Target: HTH binding protein from Tsarbombavirus, possibly one domain of it: MFTMTNKKAAKSTATPKRMKKYRMDKGLTIYDLAKRLGVDHSSICNWENGQKYPRRGNLMALEDVLEASYRELFEDLTPEEIVEIDDRRYKRGQA
Starting binder, a nanobody: QVQLQESGGGLVQAGGSLRLSCTYSGQTSSIVRVGWFRQAPGKERETVATIGIRLGITQYADAVKGRFTISRDNAKDTVYLEMNSLKPEDTAVYYCASLIPIEYGRKEYNWGQGTQVTVSS

Predicted structure:
Amino acid sequence: MFTMTNKKAAKSTATPKRMKKYRMDKGLTIYDLAKRLGVDHSSICNWENGQKYPRRGNLMALEDVLEASYRELFEDLTPEEIVEIDDRRYKRGQA
Amino acid sequence: QVQLQESGGGLVQAGGSLRLSCTYSGQTSSIVRVGWFRQAPGKERETVATIGIRLGITQYADAVKGRFTISRDNAKDTVYLEMNSLKPEDTAVYYCASLIPIEYGRKEYNWGQGTQVTVSS
Repeated sequence: MFTMTNKKAAKSTATPKRMKKYRMDKGLTIYDLAKRLGVDHSSICNWENGQKYPRRGNLMALEDVLEASYRELFEDLTPEEIVEIDDRRYKRGQA
Repeated sequence: QVQLQESGGGLVQAGGSLRLSCTYSGQTSSIVRVGWFRQAPGKERETVATIGIRLGITQYADAVKGRFTISRDNAKDTVYLEMNSLKPEDTAVYYCASLIPIEYGRKEYNWGQGTQVTVSS
């Protein structure tokens, strides 16, 4: 009997979700966003790295604060976007 | 579909107060914000105040800050606009709308039918 393993497509443990970009675009730290939502900062971290998905109430709050739909927030960032985000941190460090 | 019903409009003298109510129903699970908008004759519709359903974060137009208060009662699926110190310039049709983010800063609006507010001297 043939059994197909149902794995999610690529387990991208190093690939952040697009909510990270939207948070950074708003100028919010992980702690800022956690404070606004009334959650622990580890929740933000786990959502941004794809380890967990927020429950409905926190999802609605993310959509409000980040002004984006849940579908956009939980897309994987592209390699090009990851480089761009890292470059922002480098430029800020030199200013 | 989302349905919104406004109530509480009417005629009031300048300096007076009114409270508008907006009850929303239907497929409401995607609603992120609800707001009040107004349109005076010959003018474009403008935002008055909005409130986030989950967190209660408010936003106000400059013209109404300090005079109007938006609030919500999630148990009743209702949003209120308390209008104090009313001026003739506040005369307009007031609309309630639900706001749902869709893509890249765009929003989907669902509108009520509107309620007239008239402020006389």

None of these proteins was made or tested; the structures and the effects on binding are all computed predictions. Residues are numbered in order along each chain.

Round one combined Val32Ile in CDR1 with Ile102Gly in CDR3. In the parent sequence, Val32 rested against the target's Glu63 and Asp64, while the backbone of Ile102 hydrogen-bonded to the target's Ser69. The pair underperformed the parent in silico, and the parent was kept. The variant's placement was too uncertain for its contacts to be described. One possible reason is that glycine, with no side chain, left the loop more flexible around the Ser69 bond.

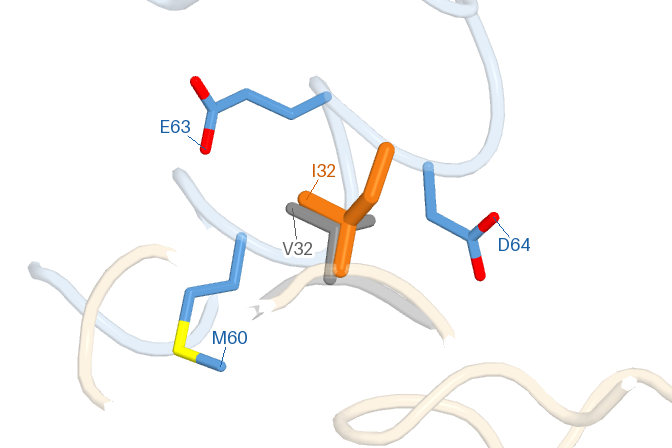
Val32Ile, with the old side chain gray, the new one orange and the target's Met60, Glu63 and Asp64 blue; the variant is laid onto the earlier design's pose. Dashes in these pictures mark polar contacts in a single prediction; the text goes by what most predictions agree on, which may be fewer bonds.

Round two brought Arg33Lys in CDR1 and Gly105Arg in CDR3. Arg33 packed against the target's Asp64 and formed a salt bridge with it; Gly105 only grazed the target's Glu67. The double mutant fell short of the parent sequence in silico, so neither mutation was carried forward. No reliable pose emerged. Lysine keeps the positive charge but lacks arginine's broad, flat charged group, which may have weakened the modelled hold on Asp64. The large new side chain at 105 could equally be to blame.

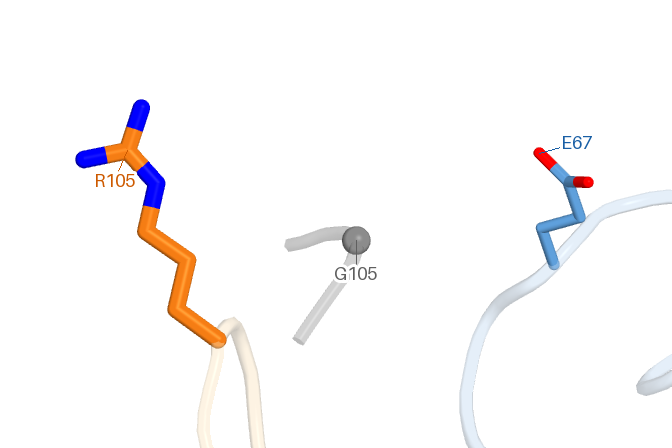
Gly105Arg beside the target's Glu67, with the variant laid onto the earlier design's pose.

In round three the mutations were Leu55Phe in CDR2 and Ile102Val in CDR3. Leu55 sat against the target's Ala61, and Ile102 still held Ser69 through its backbone. Again the parent outperformed the variant in silico and remained in place. The new contacts could not be assigned with confidence. Phenylalanine is bulkier and more rigid than leucine, so it may have fitted poorly beside Ala61, though the valine may also have contributed.

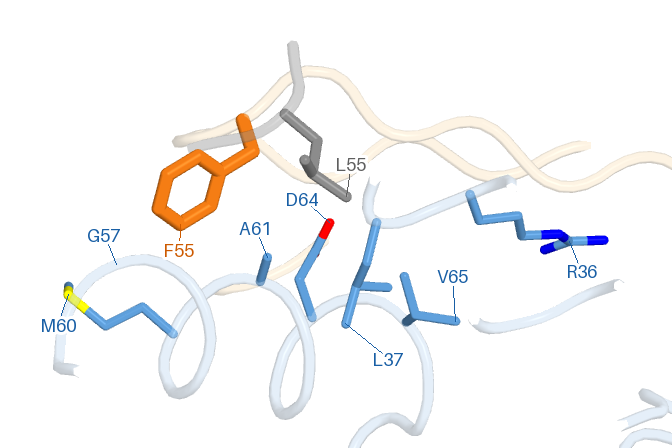
Leu55Phe near the target's Leu37, Gly57, Met60 and Ala61.

Round four paired Ser29Glu in CDR1 with Pro101Tyr in CDR3. Ser29 made only slight contact with the target's Arg56, and Pro101 packed on the target's Ala68. This combination outperformed the parent in silico, and both mutations were carried forward. The backbone of Glu29 now hydrogen-bonded to Arg56, and the residue packed against it as well. Tyr101 spread over the target's Glu67, Ala68 and Ser69. Tyrosine's larger aromatic surface probably helped, but the two contributions cannot be separated.

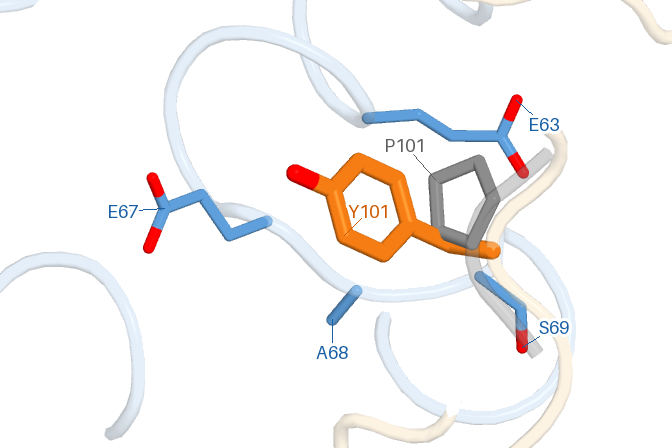
Pro101Tyr facing the target's Glu63, Glu67, Ala68 and Ser69.

Round five tested Leu55Ile and Tyr101Arg on the new parent sequence. Leu55 now packed on both Leu37 and Ala61 of the target, and Tyr101 covered Glu67, Ala68 and Ser69. The variant underperformed by a wide margin in silico, leaving the parent unchanged. Its pose was not dependable. Arginine could in principle have attracted Glu67, but it gave up the aromatic ring, which may have mattered more. The isoleucine, branched closer to the backbone than leucine, is another possible cause.

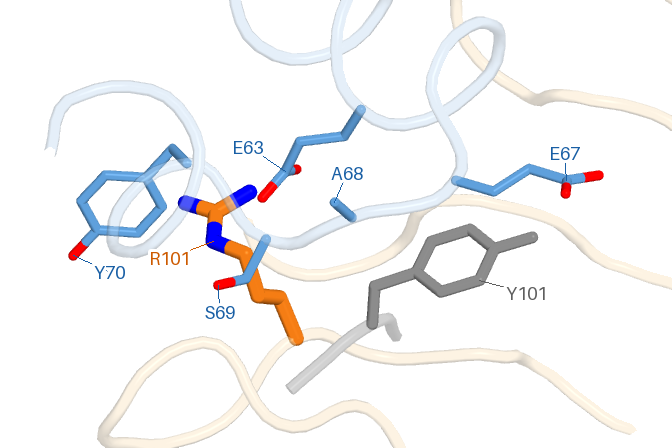
Tyr101Arg near the target's Glu63, Glu67, Ala68 and Ser69, with the variant laid onto the earlier design's pose.

Round six returned to two positions with Val32Ile and Tyr101Pro. Val32 lay against the target's Glu63 and Asp64; Tyr101 packed on Glu67, Ala68 and Ser69. In silico the pair did worse than the parent sequence, which was retained. The variant's contacts could not be trusted. Proline is much smaller than tyrosine and has no aromatic ring, so lost coverage at 101 is a plausible explanation, with the extra bulk at 32 a second candidate.

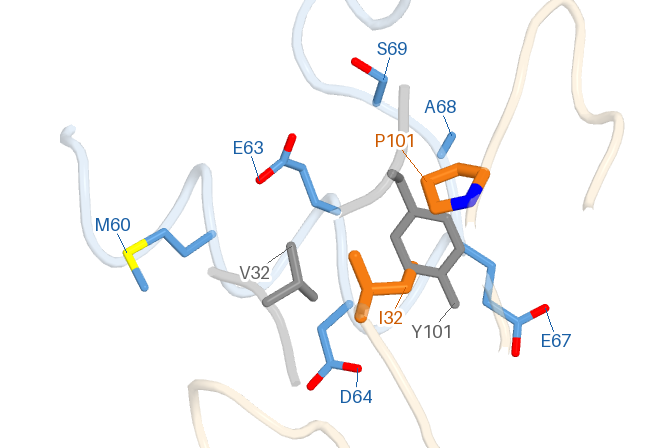
Val32Ile and Tyr101Pro, with the target's Glu63, Asp64, Glu67, Ala68 and Ser69 among the residues drawn.

Round seven changed two CDR1 residues, through Ser30Thr and Arg33Tyr. Ser30 did little more than brush the target's Arg56, whereas Arg33 packed on Asp64 and formed a salt bridge with it. The double mutant trailed the parent far behind in silico and was dropped. No convincing placement was obtained. Tyrosine is neutral and cannot replace arginine's charge pairing with Asp64, the likeliest reason for the predicted loss, although Ser30Thr changed at the same time.

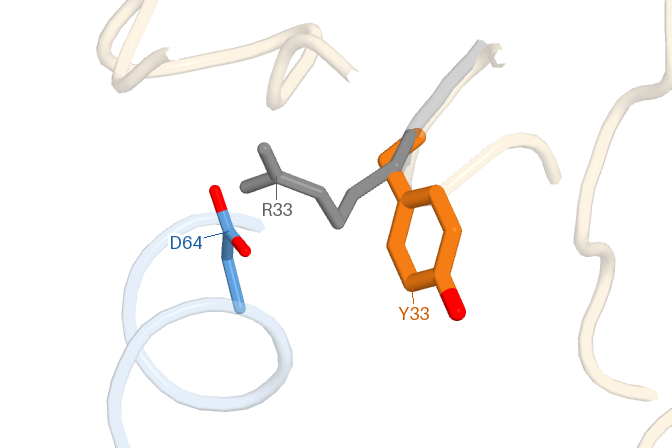
Arg33Tyr beside the target's Asp64, with the variant laid onto the earlier design's pose.

Round eight joined Ile53Asn in CDR2 to Tyr101Ile in CDR3. Ile53 had a marginal contact with the target's Met60, while Tyr101 kept its broad packing on Glu67, Ala68 and Ser69. The parent sequence was far superior in silico and stayed as it was. How the variant would sit remained unclear. Isoleucine is greasy but smaller than tyrosine and lacks both its ring and its hydroxyl, which may explain part of the deficit. Asparagine also put a polar group near Met60.

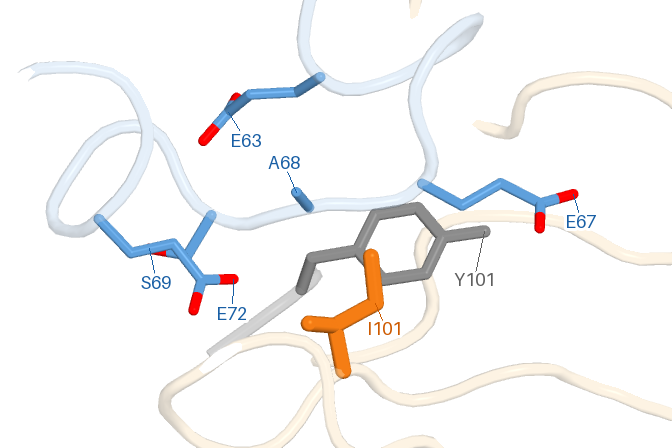
Tyr101Ile near the target's Glu63, Glu67, Ala68, Ser69 and Glu72.

Round nine introduced Ile102Leu and Tyr104Gly, both in CDR3. The backbone of Ile102 hydrogen-bonded to the target's Ser69, and that of Tyr104 to the target's Glu72. The variant outperformed its parent in silico, and both mutations entered the parent sequence. Gly104 preserved the bond to Glu72, as a backbone contact can without a side chain. Leu102, however, was left with only faint contacts to Ser69 and Glu72 and no longer bonded to Ser69. The listed contacts therefore do not explain the gain.

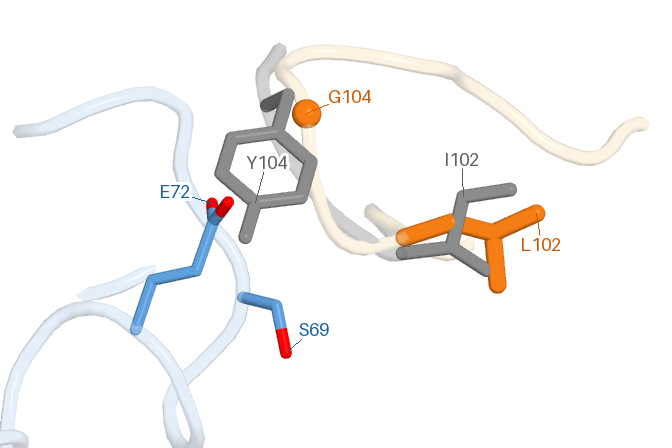
Ile102Leu and Tyr104Gly beside the target's Ser69 and Glu72.

Round ten placed larger side chains in CDR1 with Ser30Gln and Ile31Trp. Ser30 lightly touched the target's Arg56 and Glu63, and Ile31 lightly touched Met60. The variant performed about on a par with the parent in silico, so the parent was not replaced. Gln30 kept only a slight contact with Arg56, and Trp31 only a slight one with Met60. The added size seems to have found little extra target surface.

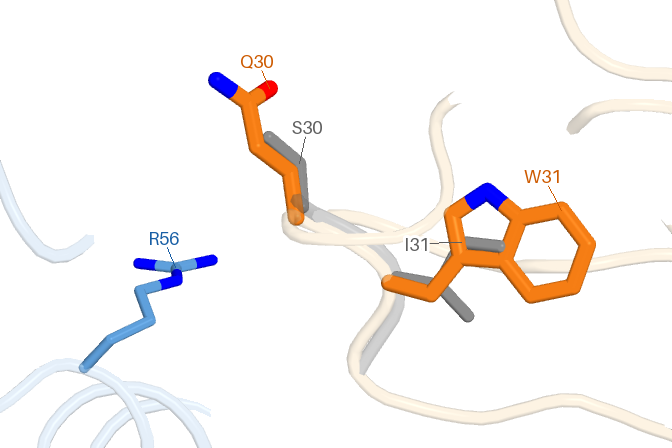
Ser30Gln and Ile31Trp, with the target's Arg56 drawn.

Round eleven combined Arg54Thr in CDR2 with Glu103Tyr in CDR3. Arg54 packed on the target's Gly57 and Ala61, and Glu103 on its Glu72. The pair outperformed the parent sequence in silico, and both mutations were carried forward. Thr54 kept only the Ala61 contact. Tyr103 packed on Arg71, Glu72 and Glu75 and hydrogen-bonded to Glu75, while the backbone of Gly105 gained a hydrogen bond to Glu72. Replacing an acidic side chain among acidic neighbours with a neutral aromatic one may have helped, though Arg54Thr was not tested separately.

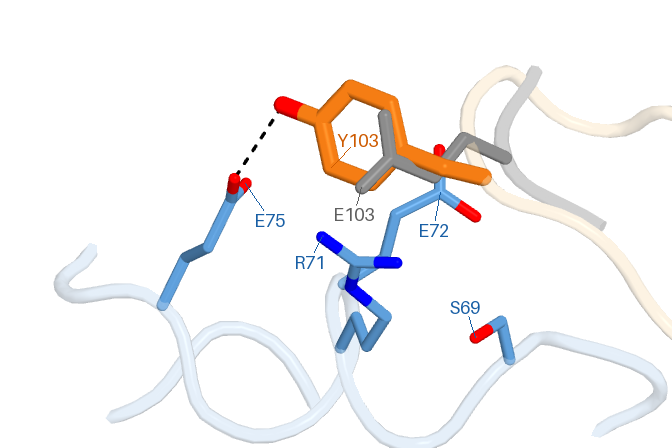
Glu103Tyr facing the target's Ser69, Arg71, Glu72 and Glu75.

Round twelve altered CDR3 through Leu102Pro and Gly105Asn. Leu102 made slight contact with the target's Ser69 and Glu72, and the backbone of Gly105 bonded to Glu72. In silico the result lagged far behind the parent, which was kept. Pro102 skimmed Ser69 and Arg71; Asn105 skimmed Tyr22, Glu67 and Ala68 without the former hydrogen bond. Gly104 gained a backbone bond with Ser69, but Tyr103 lost its packing on Arg71 and Glu72 and its hydrogen bond to Glu75. Proline's stiff backbone may have helped to shift the loop.

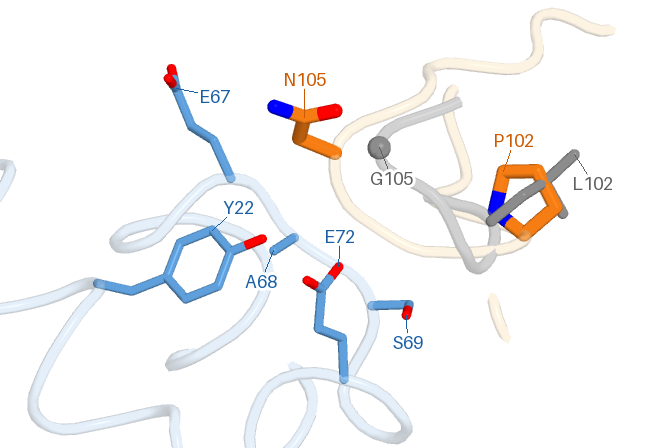
Leu102Pro and Gly105Asn near the target's Tyr22, Glu67, Ala68, Ser69 and Glu72.

Round thirteen replaced two glycines, with Gly52Arg in CDR2 and Gly105Ala in CDR3. Gly52 just reached the target's Asp64, and Gly105 held Glu72 through its backbone. Despite a wealth of new contacts, the variant underperformed the parent heavily in silico and was set aside. Arg52 formed salt bridges with Glu63 and Asp64, packed on Met60 and hydrogen-bonded to that residue's backbone; Ala105 packed on Tyr22. Leu55 also gained packing on Met60, and the binder's Lys107 a salt bridge with Glu67. Yet the whole pose shifted, and Glu29 lost its bond to Arg56 and Val32 its packing on Glu63 and Asp64. The new charge pairs apparently did not repay that disruption.

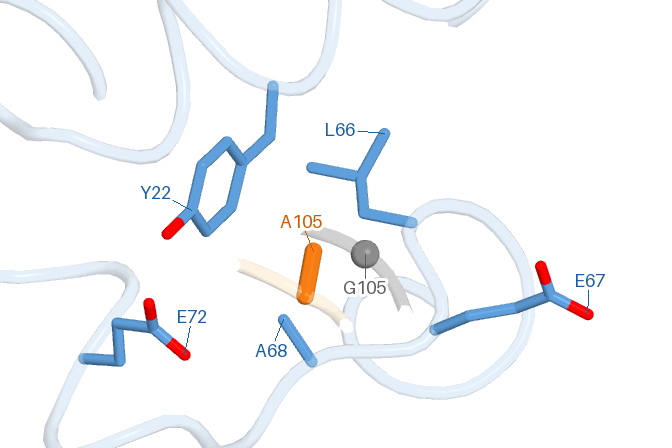
Gly105Ala near the target's Tyr22, Glu67, Ala68 and Glu72, with the old binder laid onto the new pose.

Round fourteen trimmed two side chains, using Ile31Val and Tyr101Leu. Ile31 had a slight contact with the target's Met60; Tyr101 by now packed on Glu63 as well as Glu67, Ala68 and Ser69. The parent sequence held a large advantage in silico and was retained. The variant's interface could not be resolved confidently. Leucine offers a greasy surface but neither the ring nor the hydroxyl of tyrosine, a likely handicap here, while the smaller valine may have added to it.

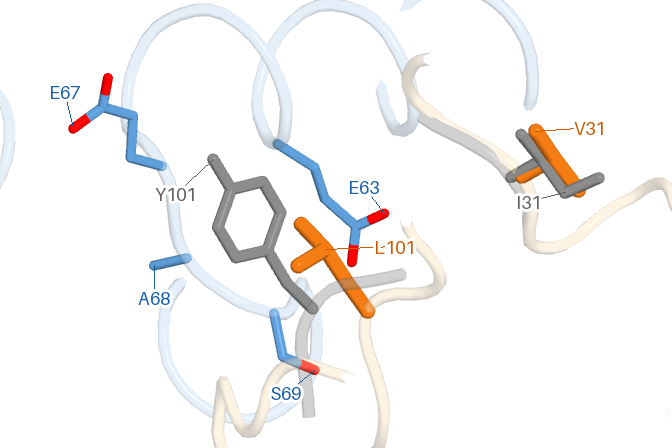
Tyr101Leu and Ile31Val, with the target's Glu63, Glu67, Ala68 and Ser69 drawn and the variant laid onto the earlier design's pose.

Round fifteen made two small changes, Gly52Ala and Tyr101Phe. Gly52 had only a fringe contact with the target's Asp64, and Tyr101 packed on Glu63, Glu67, Ala68 and Ser69. Small as they were, the mutations left the variant far below the parent in silico, and neither was adopted. Ala52 still made only slight contact with Asp64, and Thr54 gained packing on Gly57. Phe101 kept Glu63, Glu67 and Ala68 but no longer packed on Ser69. The missing hydroxyl may matter in these polar surroundings, although Gly52Ala clouds the comparison.

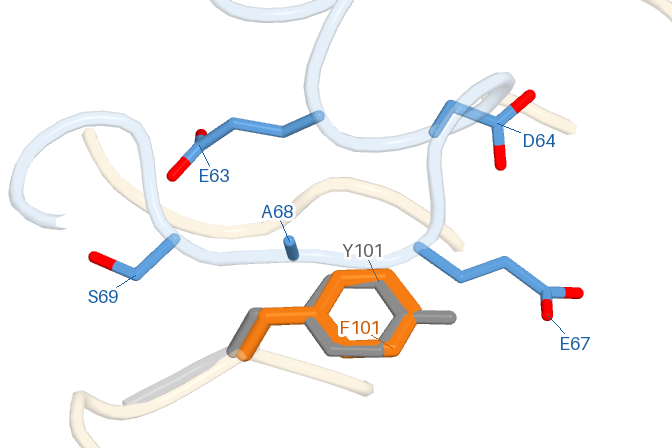
Tyr101Phe beside the target's Glu63, Glu67, Ala68 and Ser69.

Round sixteen revisited CDR1 with Val32Leu and Arg33Lys. Val32 packed on the target's Glu63 and Asp64, and Arg33 joined packing to a salt bridge at Asp64. The pair underperformed the parent by a large margin in silico and was not carried forward. Its pose could not be relied on. Leucine is larger than valine and may have crowded the site, while lysine again offered a less extensive charged group than arginine.

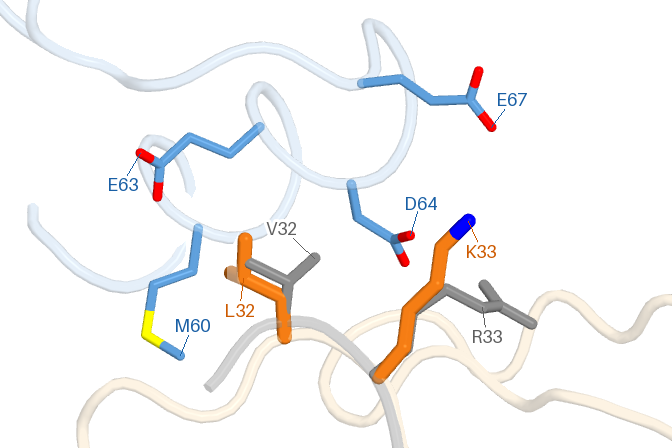
Val32Leu and Arg33Lys near the target's Met60, Glu63, Asp64 and Glu67.

Round seventeen combined Leu55Phe with Gly105Ile. Leu55 nestled against the target's Leu37 and Ala61, and the backbone of Gly105 hydrogen-bonded to Glu72. The variant came out far weaker than the parent sequence in silico, so the parent stood. No firm set of contacts could be given. Both replacements were bulkier, and either could have disturbed the fit.

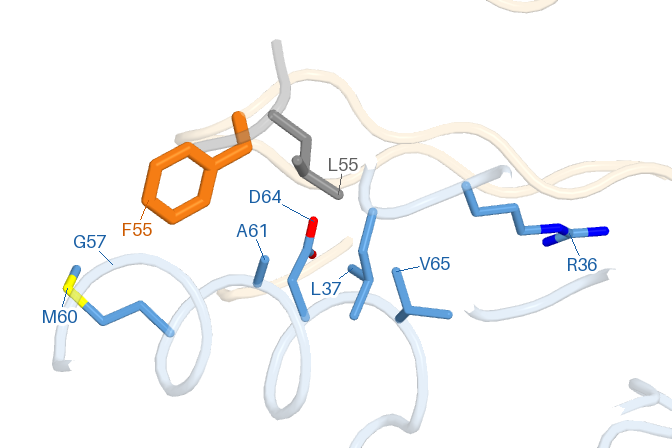
Leu55Phe facing the target's Leu37, Gly57, Met60 and Ala61.

Round eighteen shortened two contact residues with Glu29Asp and Tyr103Asn. The backbone of Glu29 bonded to the target's Arg56; Tyr103 packed on Arg71, Glu72 and Glu75 and hydrogen-bonded to Glu75. The variant underperformed in silico, and the parent remained unchanged. Asp29 merely brushed Arg56 and Met60, Asn103 packed on Glu72 alone, and Gly105 lost its backbone bond to Glu72. Asparagine's small, non-aromatic side chain probably could not cover what tyrosine had.

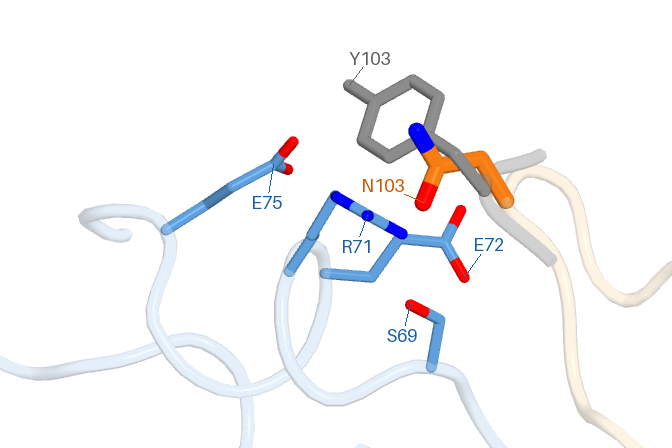
Tyr103Asn near the target's Ser69, Arg71, Glu72 and Glu75.

Round nineteen paired Arg33Asp with Leu102Val. Arg33 packed on the target's Asp64 and formed a salt bridge with it, while Leu102 made light contact with Ser69 and Glu72. The variant was greatly inferior to the parent in silico and was rejected. Its placement was too doubtful to interpret. Aspartate puts a negative charge where the target already has one, so repulsion is the natural suspicion, with Leu102Val a lesser uncertainty.

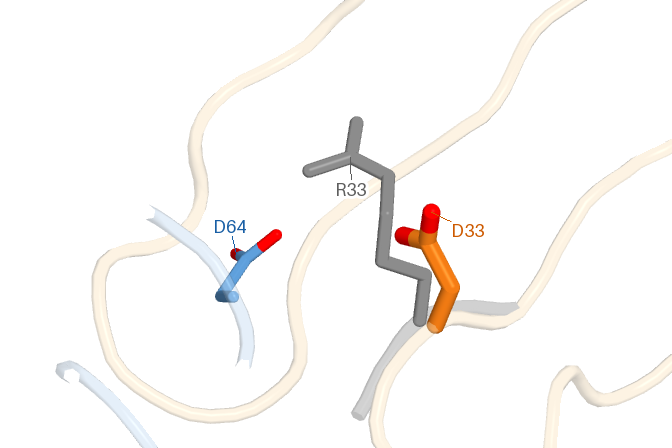
Arg33Asp beside the target's Asp64, with the variant laid onto the earlier design's pose.

The best design overall was the parent sequence established in round eleven. It carries Ser29Glu, Arg54Thr, Pro101Tyr, Ile102Leu, Glu103Tyr and Tyr104Gly, and outperformed the starting binder by a wide margin in silico.

Final binder: QVQLQESGGGLVQAGGSLRLSCTYSGQTESIVRVGWFRQAPGKERETVATIGITLGITQYADAVKGRFTISRDNAKDTVYLEMNSLKPEDTAVYYCASLIYLYGGRKEYNWGQGTQVTVSS

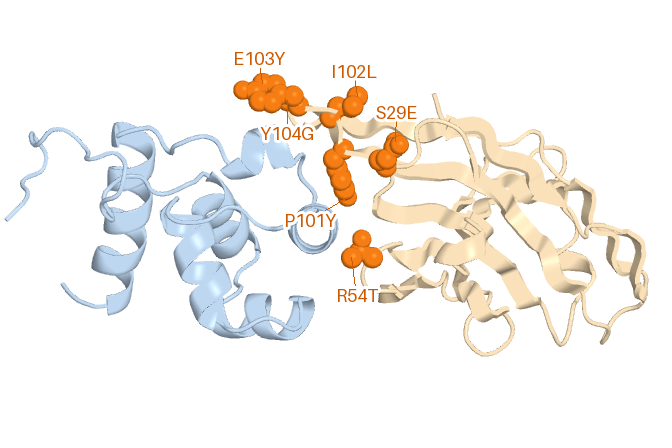
The whole final complex, with the target pale blue, the binder pale orange and the side chains that differ from the start shown as orange spheres.

The predictions favor a binder that meets this target with a positive charge in CDR1, a compact greasy contact in CDR2 and aromatic side chains in CDR3. Because every round changed two residues, each lesson about a single position remains provisional.

At position 33, arginine suits the target's Asp64; lysine, tyrosine and aspartate all appeared in weaker variants, so positive charge alone seems insufficient. Next to it, Val32 fits against Glu63 and Asp64, and the larger isoleucine and leucine brought no predicted benefit. Glutamate at 29 is favored for its backbone bond and packing at Arg56. At 55, leucine suits Leu37 and Ala61 better than the phenylalanine or isoleucine variants did.

In CDR3, Tyr101 covers Glu63, Glu67, Ala68 and Ser69. Variants with arginine, proline, isoleucine, leucine or phenylalanine there all did worse, which suggests that ring and hydroxyl both count. Tyr103 offers aromatic packing on Arg71, Glu72 and Glu75 plus a hydrogen bond to Glu75, and was favored over glutamate and asparagine in the combinations tried. Glycines at 104 and 105 leave their backbones bonded to Glu72; every replacement tried at 105 accompanied a loss. Leucine at 102 is favored too, but its contacts do not show why.

What to avoid, on these predictions, is negative charge facing Asp64, extra bulk at 32, 55 or 105, and the loss of tyrosine at 101. New salt bridges should also be judged with caution: they are worth little if gaining them shifts the binder out of a pose that already works.